# Fitting a minibinder to an acidic, aromatic surface

A surface that mixes carboxylates with exposed aromatic rings poses a chemical problem: covering the rings releases ordered water, but stripping water from the neighboring charges costs energy. The target here, a DUF2293 domain-containing protein from Alphaproteobacteria, presents such a surface across helices and a connecting loop. All structures and outcomes below are computational predictions, untested by experiment.

Target sequence: MPRRQDIEEALRHLAPNIPDHESAVVADHALDSRGLRTASPEEAAWLSLVSYVRHVMTDYDDLLAEGYDVDSARFFVVDDMNEVLEGWGARRRVSGEEREV

Starting binder, 91 residues: SEEERRKIARIVRLIRQGVRRYARAMREAGVDVAEPLERLLEVAYRILEERPGGREALFRFINEFVSAMSAGKPASEVLARLAAVLREALR

This is the structural model for those sequences.
């Protein structure tokens, strides 16, 4: 319970205007990801948020399915990801180098 | 088909996006690549429209473009690599 609350608080600071549905999905992912088990709540919140935006809010998975390599897919979705993050009030931005979690 | 049209439209969109970002970055570095890029795009679009396997060739073009840009290669090398991909596609 404390870890979930810490992650949710981190999300409110990282993306103040994230809708409640998306916030809940990101928090669930941050708790369920094996790659985030030892991450700080803030790091887990950030990387899970990035993963959600990449896979759900952009064409990233479609690009991979069509045969583009990972570097190209990451390159082409960065601006779309940062647009979503900006709309959610985030000041932090992605470069496309953020690891999968 | 609708799926084929969607895939072609995505290729065109990605090329435009990559070219816009690269030309902007080069202008900020004091290097004007607009005219040679435009010439390469004309060839690339003709290959896409007219050649069997044009989609596959443009996948290689896009991936090479991203690779060269990400590696920070000089503009002359980036342009030469893209031209080589298109030349291979025209054989």

The binder meets the target with helices 1 and 3. Each mutant is made from, and compared with, the best design so far, called the parent sequence. Replacements always refer to the binder.

## The acidic rim and the binder's scaffold

The first mutant, p.Arg10Ser, changes a helix 1 arginine that forms salt bridges with target Asp59 and Glu66 and rests against Leu63. Predicted affinity is lower. Serine hydrogen-bonds to target Asp59 but loses the other interactions, probably because it lacks both charge and reach.

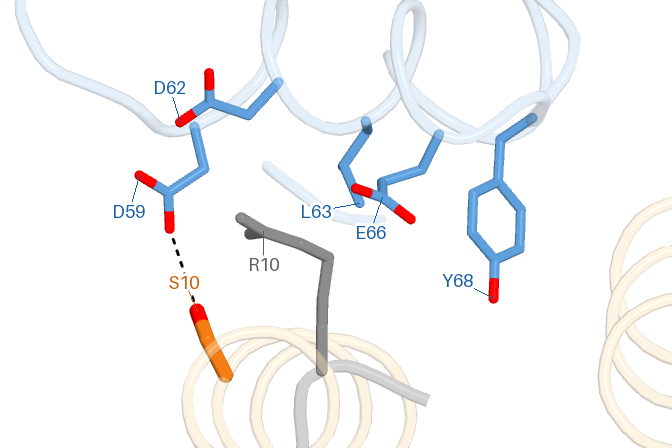
Binder p.Arg10Ser, with the old side chain gray, the new one orange, and target Asp59, Asp62, Leu63, Glu66 and Tyr68 blue. These views use one predicted model apiece and draw its polar contacts as dashes; the text goes by what most predictions agree on, which may be fewer bonds.

In helix 2, p.Leu48Ala shortens a residue with no persistent target contact. The mutant scores far above the parent sequence and takes its place. Ala48 also stays out of the interface, although binder Lys7 gains a salt bridge to target Glu66, and binder Arg10 switches from Glu66 to Asp62. The helices may settle differently, but direct contacts do not explain so large a gain.

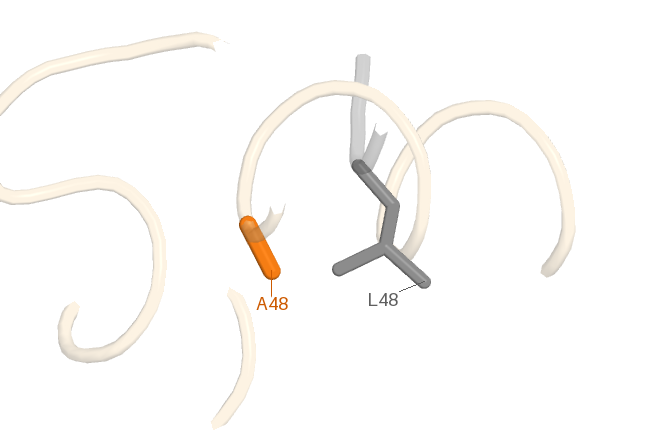
Binder p.Leu48Ala, with no target residue near enough to draw.

Next, p.Arg10Tyr accompanies p.Phe65Val. The arginine pairs with target Asp59 and Asp62, while the phenylalanine, in helix 3, lies against target Phe75 and Phe76. Predicted affinity is far lower, and the binder cannot be placed reliably. Losing charge pairing and aromatic packing together is a plausible cause, though their shares cannot be separated.

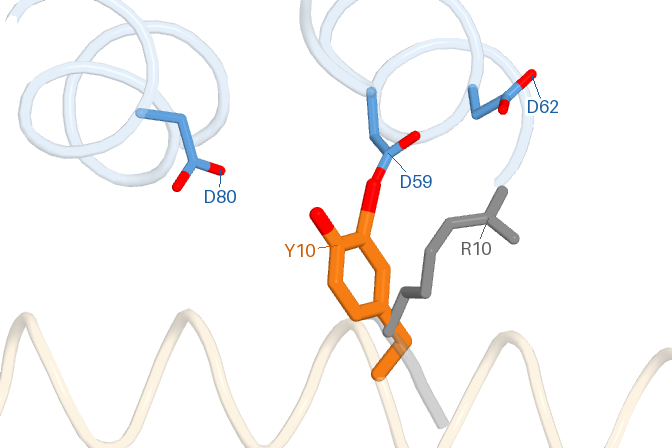
Binder p.Arg10Tyr beside target Asp59, Asp62 and Asp80.

## The paired phenylalanines and the neighboring loop

The combination of p.Gly18Tyr and p.Phe65Arg alters two residues facing target Phe75 and Phe76: the glycine grazes those rings, and the phenylalanine presses against them. It is computed to be strongly unfavorable, with no dependable binding arrangement. Tyrosine may crowd the rings, and arginine would bring charge into a nonpolar patch.

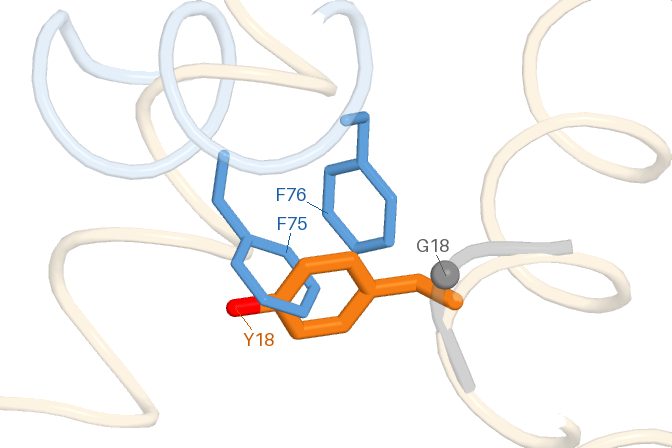
Binder p.Gly18Tyr, overlaid on the earlier design's pose, with target Phe75 and Phe76.

Helix 3 receives p.Phe59Ala and p.Asn63Gln. Binder Phe59 covers target Glu66, Gly67 and Tyr68, and binder Asn63 hydrogen-bonds to target Ser72 and the Asp69 backbone. Predicted affinity is essentially unchanged, so the parent sequence stays. Alanine still touches Tyr68, and glutamine keeps the backbone bond while losing Ser72. New packing elsewhere, including binder Ile11 against target Tyr68, may offset the losses.

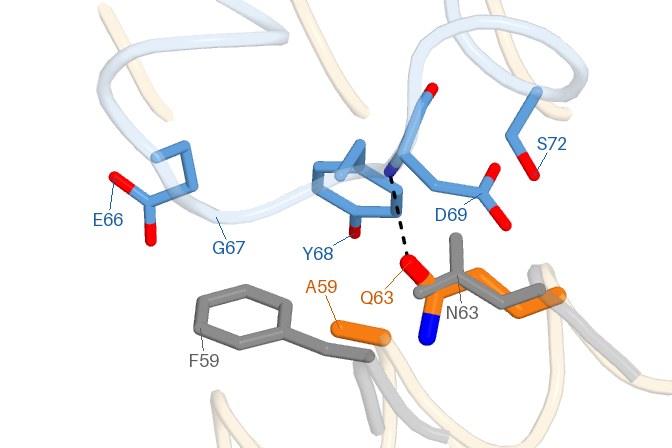
Binder p.Asn63Gln and p.Phe59Ala with target Glu66, Gly67, Tyr68, Asp69 and Ser72.

With p.Gly18Val and p.Arg55His, the changes fall on the glycine beside target Phe75 and Phe76 and on a helix 3 arginine paired with target Glu66. The mutant scores far below the parent sequence, and its placement is uncertain. Branched valine may not fit, while the shorter, mostly neutral histidine is unlikely to preserve the salt bridge.

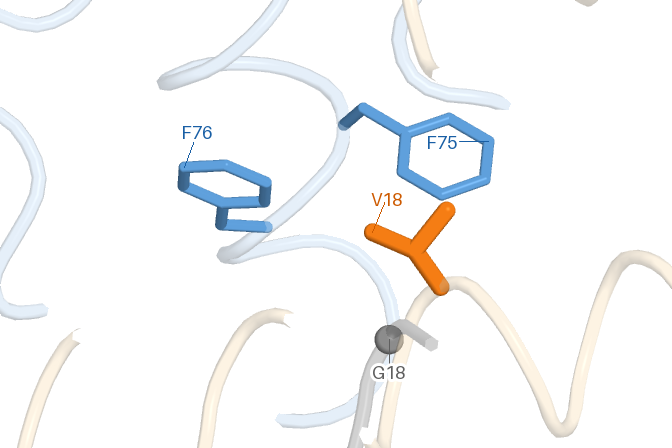
Binder p.Gly18Val near target Phe75 and Phe76.

Another mutant combines p.Ile15Tyr with p.Gly18Met. The isoleucine contacts target Tyr68 and Phe76, one helical turn from the glycine that skims the phenylalanines. Predicted affinity is much lower, and no trustworthy complex emerges. Both replacements add bulk, which could keep helix 1 from approaching the target.

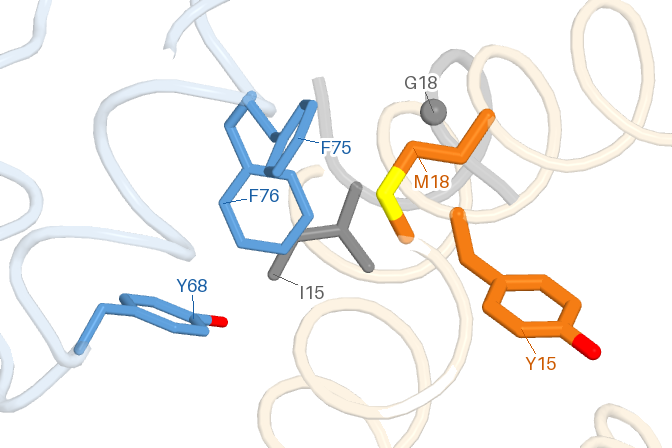
Binder p.Gly18Met and p.Ile15Tyr with target Tyr68, Phe75 and Phe76.

## Where the rim meets the aromatic patch

The replacement p.Arg10Lys exchanges one positive side chain for another at the position bridging target Asp59 and Asp62. It is computed to be unfavorable. Lysine pairs only with Asp59. Taken with the serine mutant, this suggests that arginine's broad guanidinium group offers a reach and hydrogen-bond geometry that charge alone cannot supply.

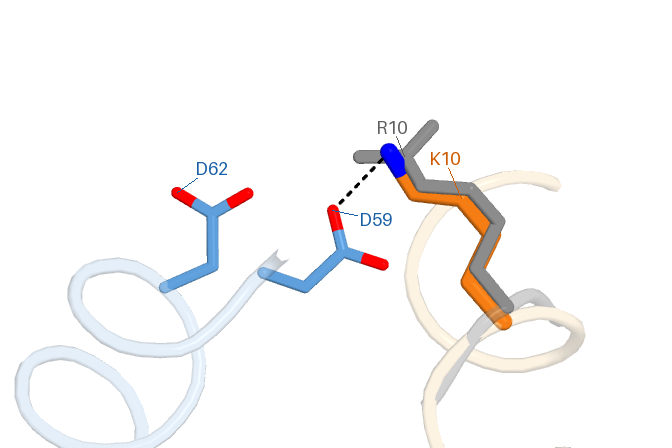
Binder p.Arg10Lys with target Asp59 and Asp62.

Now p.Val19Phe is paired with p.Phe59Ala. The valine only brushes target Phe76, whereas binder Phe59 spans target Glu66, Gly67 and Tyr68. Predicted affinity is higher, and both replacements enter the parent sequence. Binder Phe19 settles against target Phe76, Ala59 retains target Tyr68, and binder Ile11 and Leu14 gain contact with target Tyr68 and Leu63, respectively. The new ring contact may help, since p.Phe59Ala with p.Asn63Gln brings no gain, but neither replacement is tested alone.

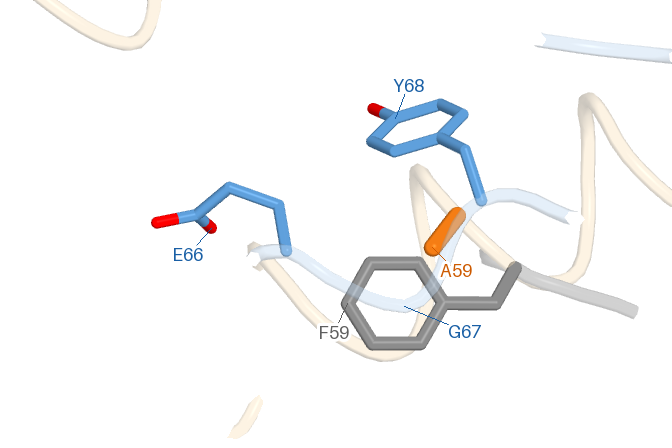
Binder p.Phe59Ala opposite target Glu66, Gly67 and Tyr68.

In helix 1, p.Gln17Lys changes a glutamine lying against target Asp79. The mutant scores about level with the parent sequence and is not carried forward. Lysine keeps that contact and adds a salt bridge to target Asp80. Such a pair may merely repay the cost of shedding water and immobilizing a flexible side chain.

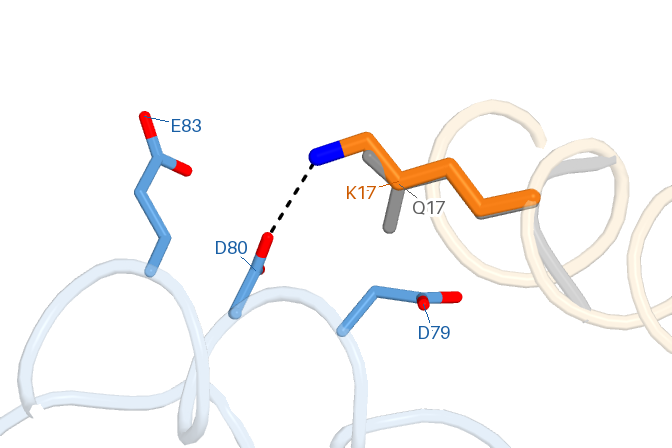
Binder p.Gln17Lys with target Asp79, Asp80 and Glu83.

The replacements p.Arg55Lys and p.Ala59Leu affect the arginine paired with target Glu66 and the alanine touching target Tyr68. Together they are computed to be unfavorable. Leucine reaches target Gly67 as well as Tyr68, but lysine finds no lasting partner. The missing salt bridge is a plausible cause, although binder Arg13 also loses its pairing with target Asp80, and leucine may contribute.

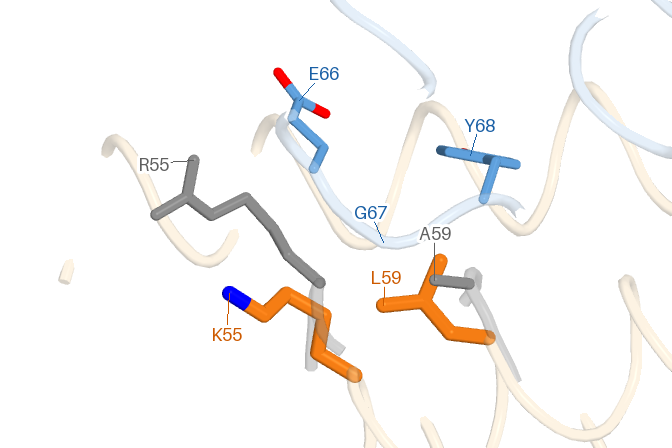
Binder p.Ala59Leu and p.Arg55Lys with target Glu66, Gly67 and Tyr68.

A further mutant carries p.Ile15Val and p.Gly18Pro. The isoleucine rests on target Phe76, and the glycine lightly touches target Phe75, Phe76 and Asp79. Predicted affinity is far lower. Both new residues contact Phe76, but binder Phe19 no longer does. Proline lacks the amide hydrogen needed within a helix, so it may distort helix 1; valine's share is unknown.

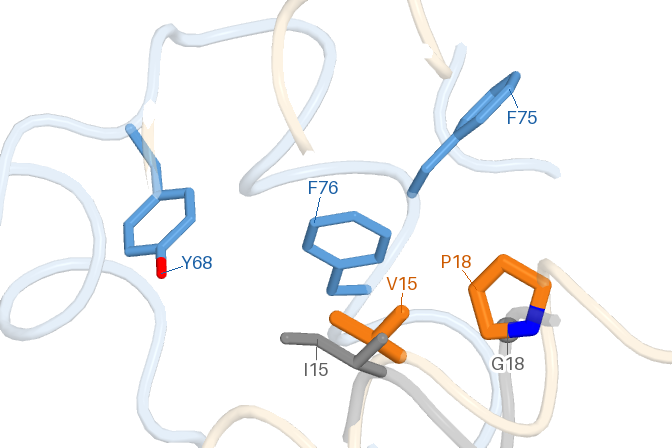
Binder p.Gly18Pro and p.Ile15Val with target Tyr68, Phe75 and Phe76.

## The target's loop backbone

In helix 3, p.Asn63Ala comes with p.Val66Glu. The asparagine hydrogen-bonds to target Ser72 and the backbone of Gly67 and Asp69, while the valine sits against target Asp71, Ser72 and Phe76. This mutant scores far below the parent sequence. Alanine loses the hydrogen bonds, and glutamate lands near target Asp69 and Asp71. Lost polar anchoring and repulsion between like charges could both contribute.

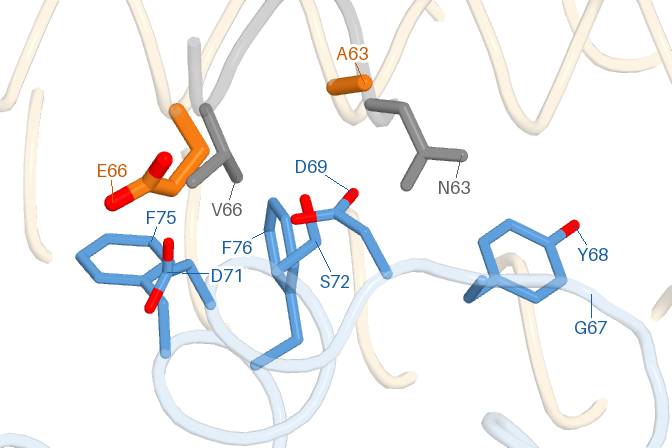
Binder p.Val66Glu and p.Asn63Ala with target residues including Asp69, Asp71, Ser72 and Phe76.

On its own, p.Asn63Tyr changes that same asparagine, bonded to the target's loop backbone and Ser72. Predicted affinity is lower. Tyrosine leans on target Asp69 without making those hydrogen bonds. An amide seems to suit this position, consistent with the earlier glutamine mutant, which keeps a backbone bond and scores level.

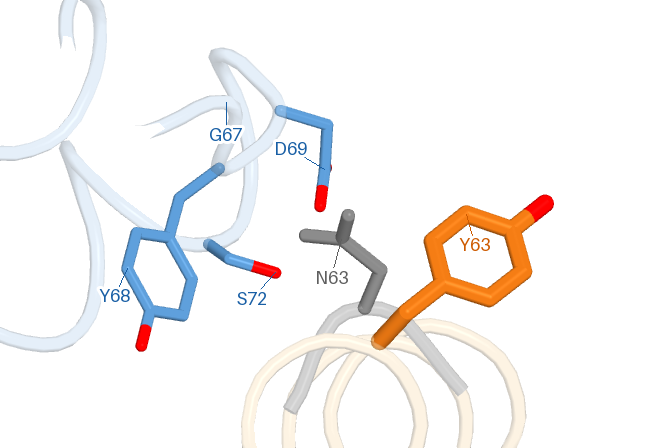
Binder p.Asn63Tyr with target Gly67, Tyr68, Asp69 and Ser72.

## The packing faces of helices 1 and 3

The replacement p.Ile11Leu moves a branch point in a side chain touching target Leu63 and Tyr68. It is computed to be unfavorable. Leucine keeps Tyr68 but loses Leu63. Because the two amino acids are isomers, shape probably matters here beyond simple hydrophobicity.

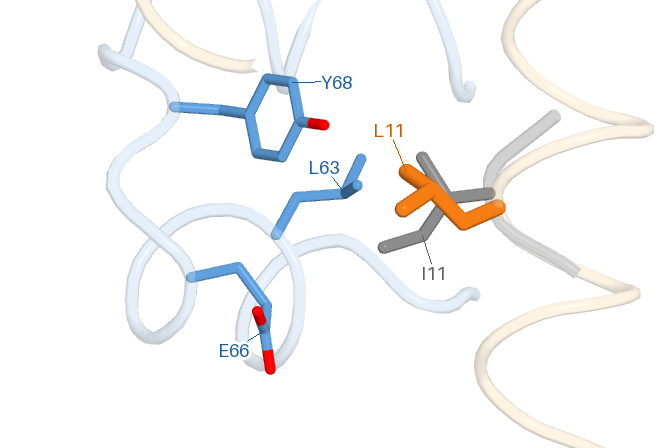
Binder p.Ile11Leu with target Leu63, Glu66 and Tyr68.

Next come p.Gln17Phe and p.Phe65Met, at the glutamine touching target Asp79 and the ring lying against target Phe75 and Phe76. The mutant scores below the parent sequence. Neither new side chain holds a target contact, and binder Arg21 loses its packing against target Phe75 and Val78. Phenylalanine may be poorly matched to the acidic surroundings, and flexible methionine may not substitute for a flat ring.

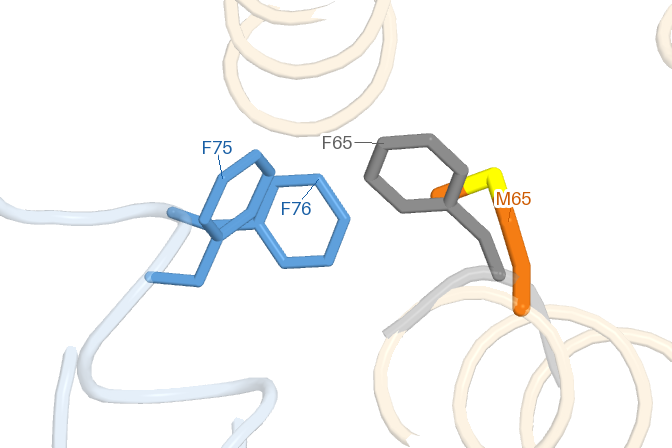
Binder p.Phe65Met with target Phe75 and Phe76.

With p.Leu14His, a polar ring replaces a leucine nestled against target Asp59 and Leu63. Predicted affinity is much lower. Histidine hydrogen-bonds to target Asp59 and Asp80 but gives up Leu63. The new bonds apparently fail to repay the lost nonpolar packing and the cost of removing water from polar groups.

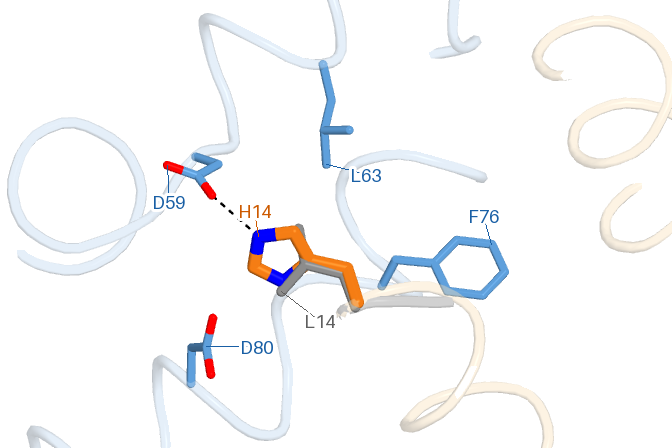
Binder p.Leu14His with target Asp59, Leu63, Phe76 and Asp80.

The pair p.Ala59Tyr and p.Ile62Gly redistributes bulk along helix 3, where the alanine touches target Tyr68 and the isoleucine contacts target Tyr68 and Phe76. It is computed to be favorable, and the mutant becomes the parent sequence. Binder Tyr59 covers target Glu66, Gly67 and Tyr68, while Gly62 makes only glancing contact. The backbone of binder Leu58 now hydrogen-bonds to target Tyr68, and binder Gln17 to target Asp80, although binder Phe19 leaves target Phe76. Glycine may make room for the target's tyrosine as the new ring covers it, but neither replacement can be credited alone.

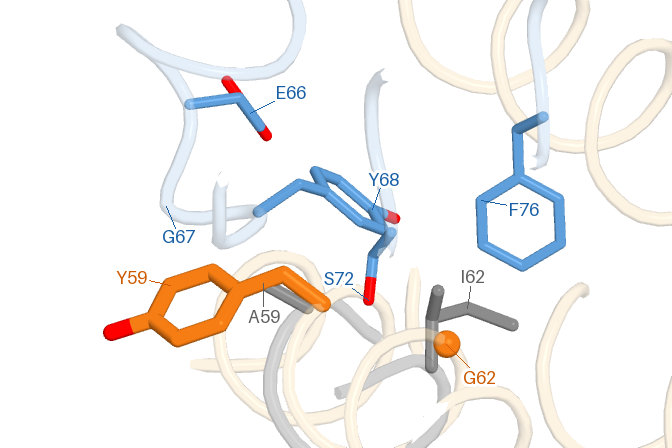
Binder p.Ala59Tyr and p.Ile62Gly with target Glu66, Gly67, Tyr68, Ser72 and Phe76.

## The interface as a whole

The best design of the series differs from the start by p.Val19Phe, p.Leu48Ala, p.Phe59Tyr and p.Ile62Gly. Its predicted affinity is far higher, and its interface is modelled with confidence.

Final sequence: SEEERRKIARIVRLIRQGFRRYARAMREAGVDVAEPLERLLEVAYRIAEERPGGREALYRFGNEFVSAMSAGKPASEVLARLAAVLREALR

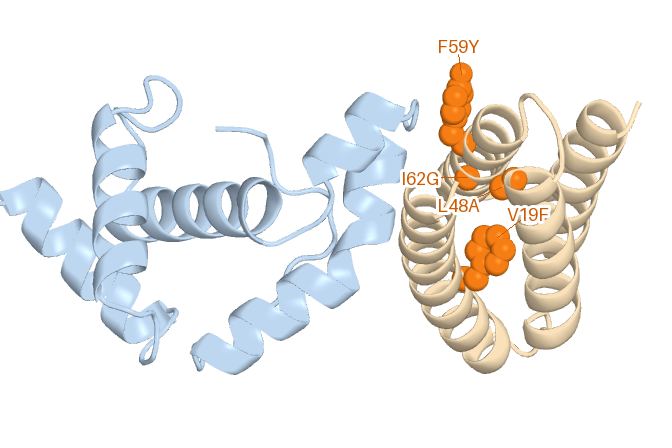
The final complex, with the target pale blue, the binder pale orange, and side chains that differ from the start as orange spheres.

The predictions favor a binder that covers target Tyr68, Phe75 and Phe76 with closely fitted nonpolar groups and meets the surrounding acids with positive charge. On the binder, Arg10 pairs with target Asp59, Lys7 and Arg55 with target Glu66, Arg13 with target Asp80, and Arg21 with target Asp79. Arginine is preferred at position 10 and possibly at 55, whereas extra charge at 17 brings no evident benefit.

For packing, the predictions favor binder Ile11 and Leu14 against target Leu63, with binder Ile15, Phe65, Val66 and Met69 around the paired phenylalanines. An amide at binder position 63 suits the loop backbone. Binder Tyr59 and Gly62 are favored as a pair, Phe19 has support only in combination, and Ala48 helps from outside the interface.

The changes to avoid are histidine at binder position 14, tyrosine at 63, leucine at 11 and, probably, an acid at 66. Every mutant that replaces binder Gly18 or Phe65 also scores below its parent sequence. Each carries a second replacement, so the evidence is indirect, but it favors keeping glycine at 18 and an aromatic ring at 65.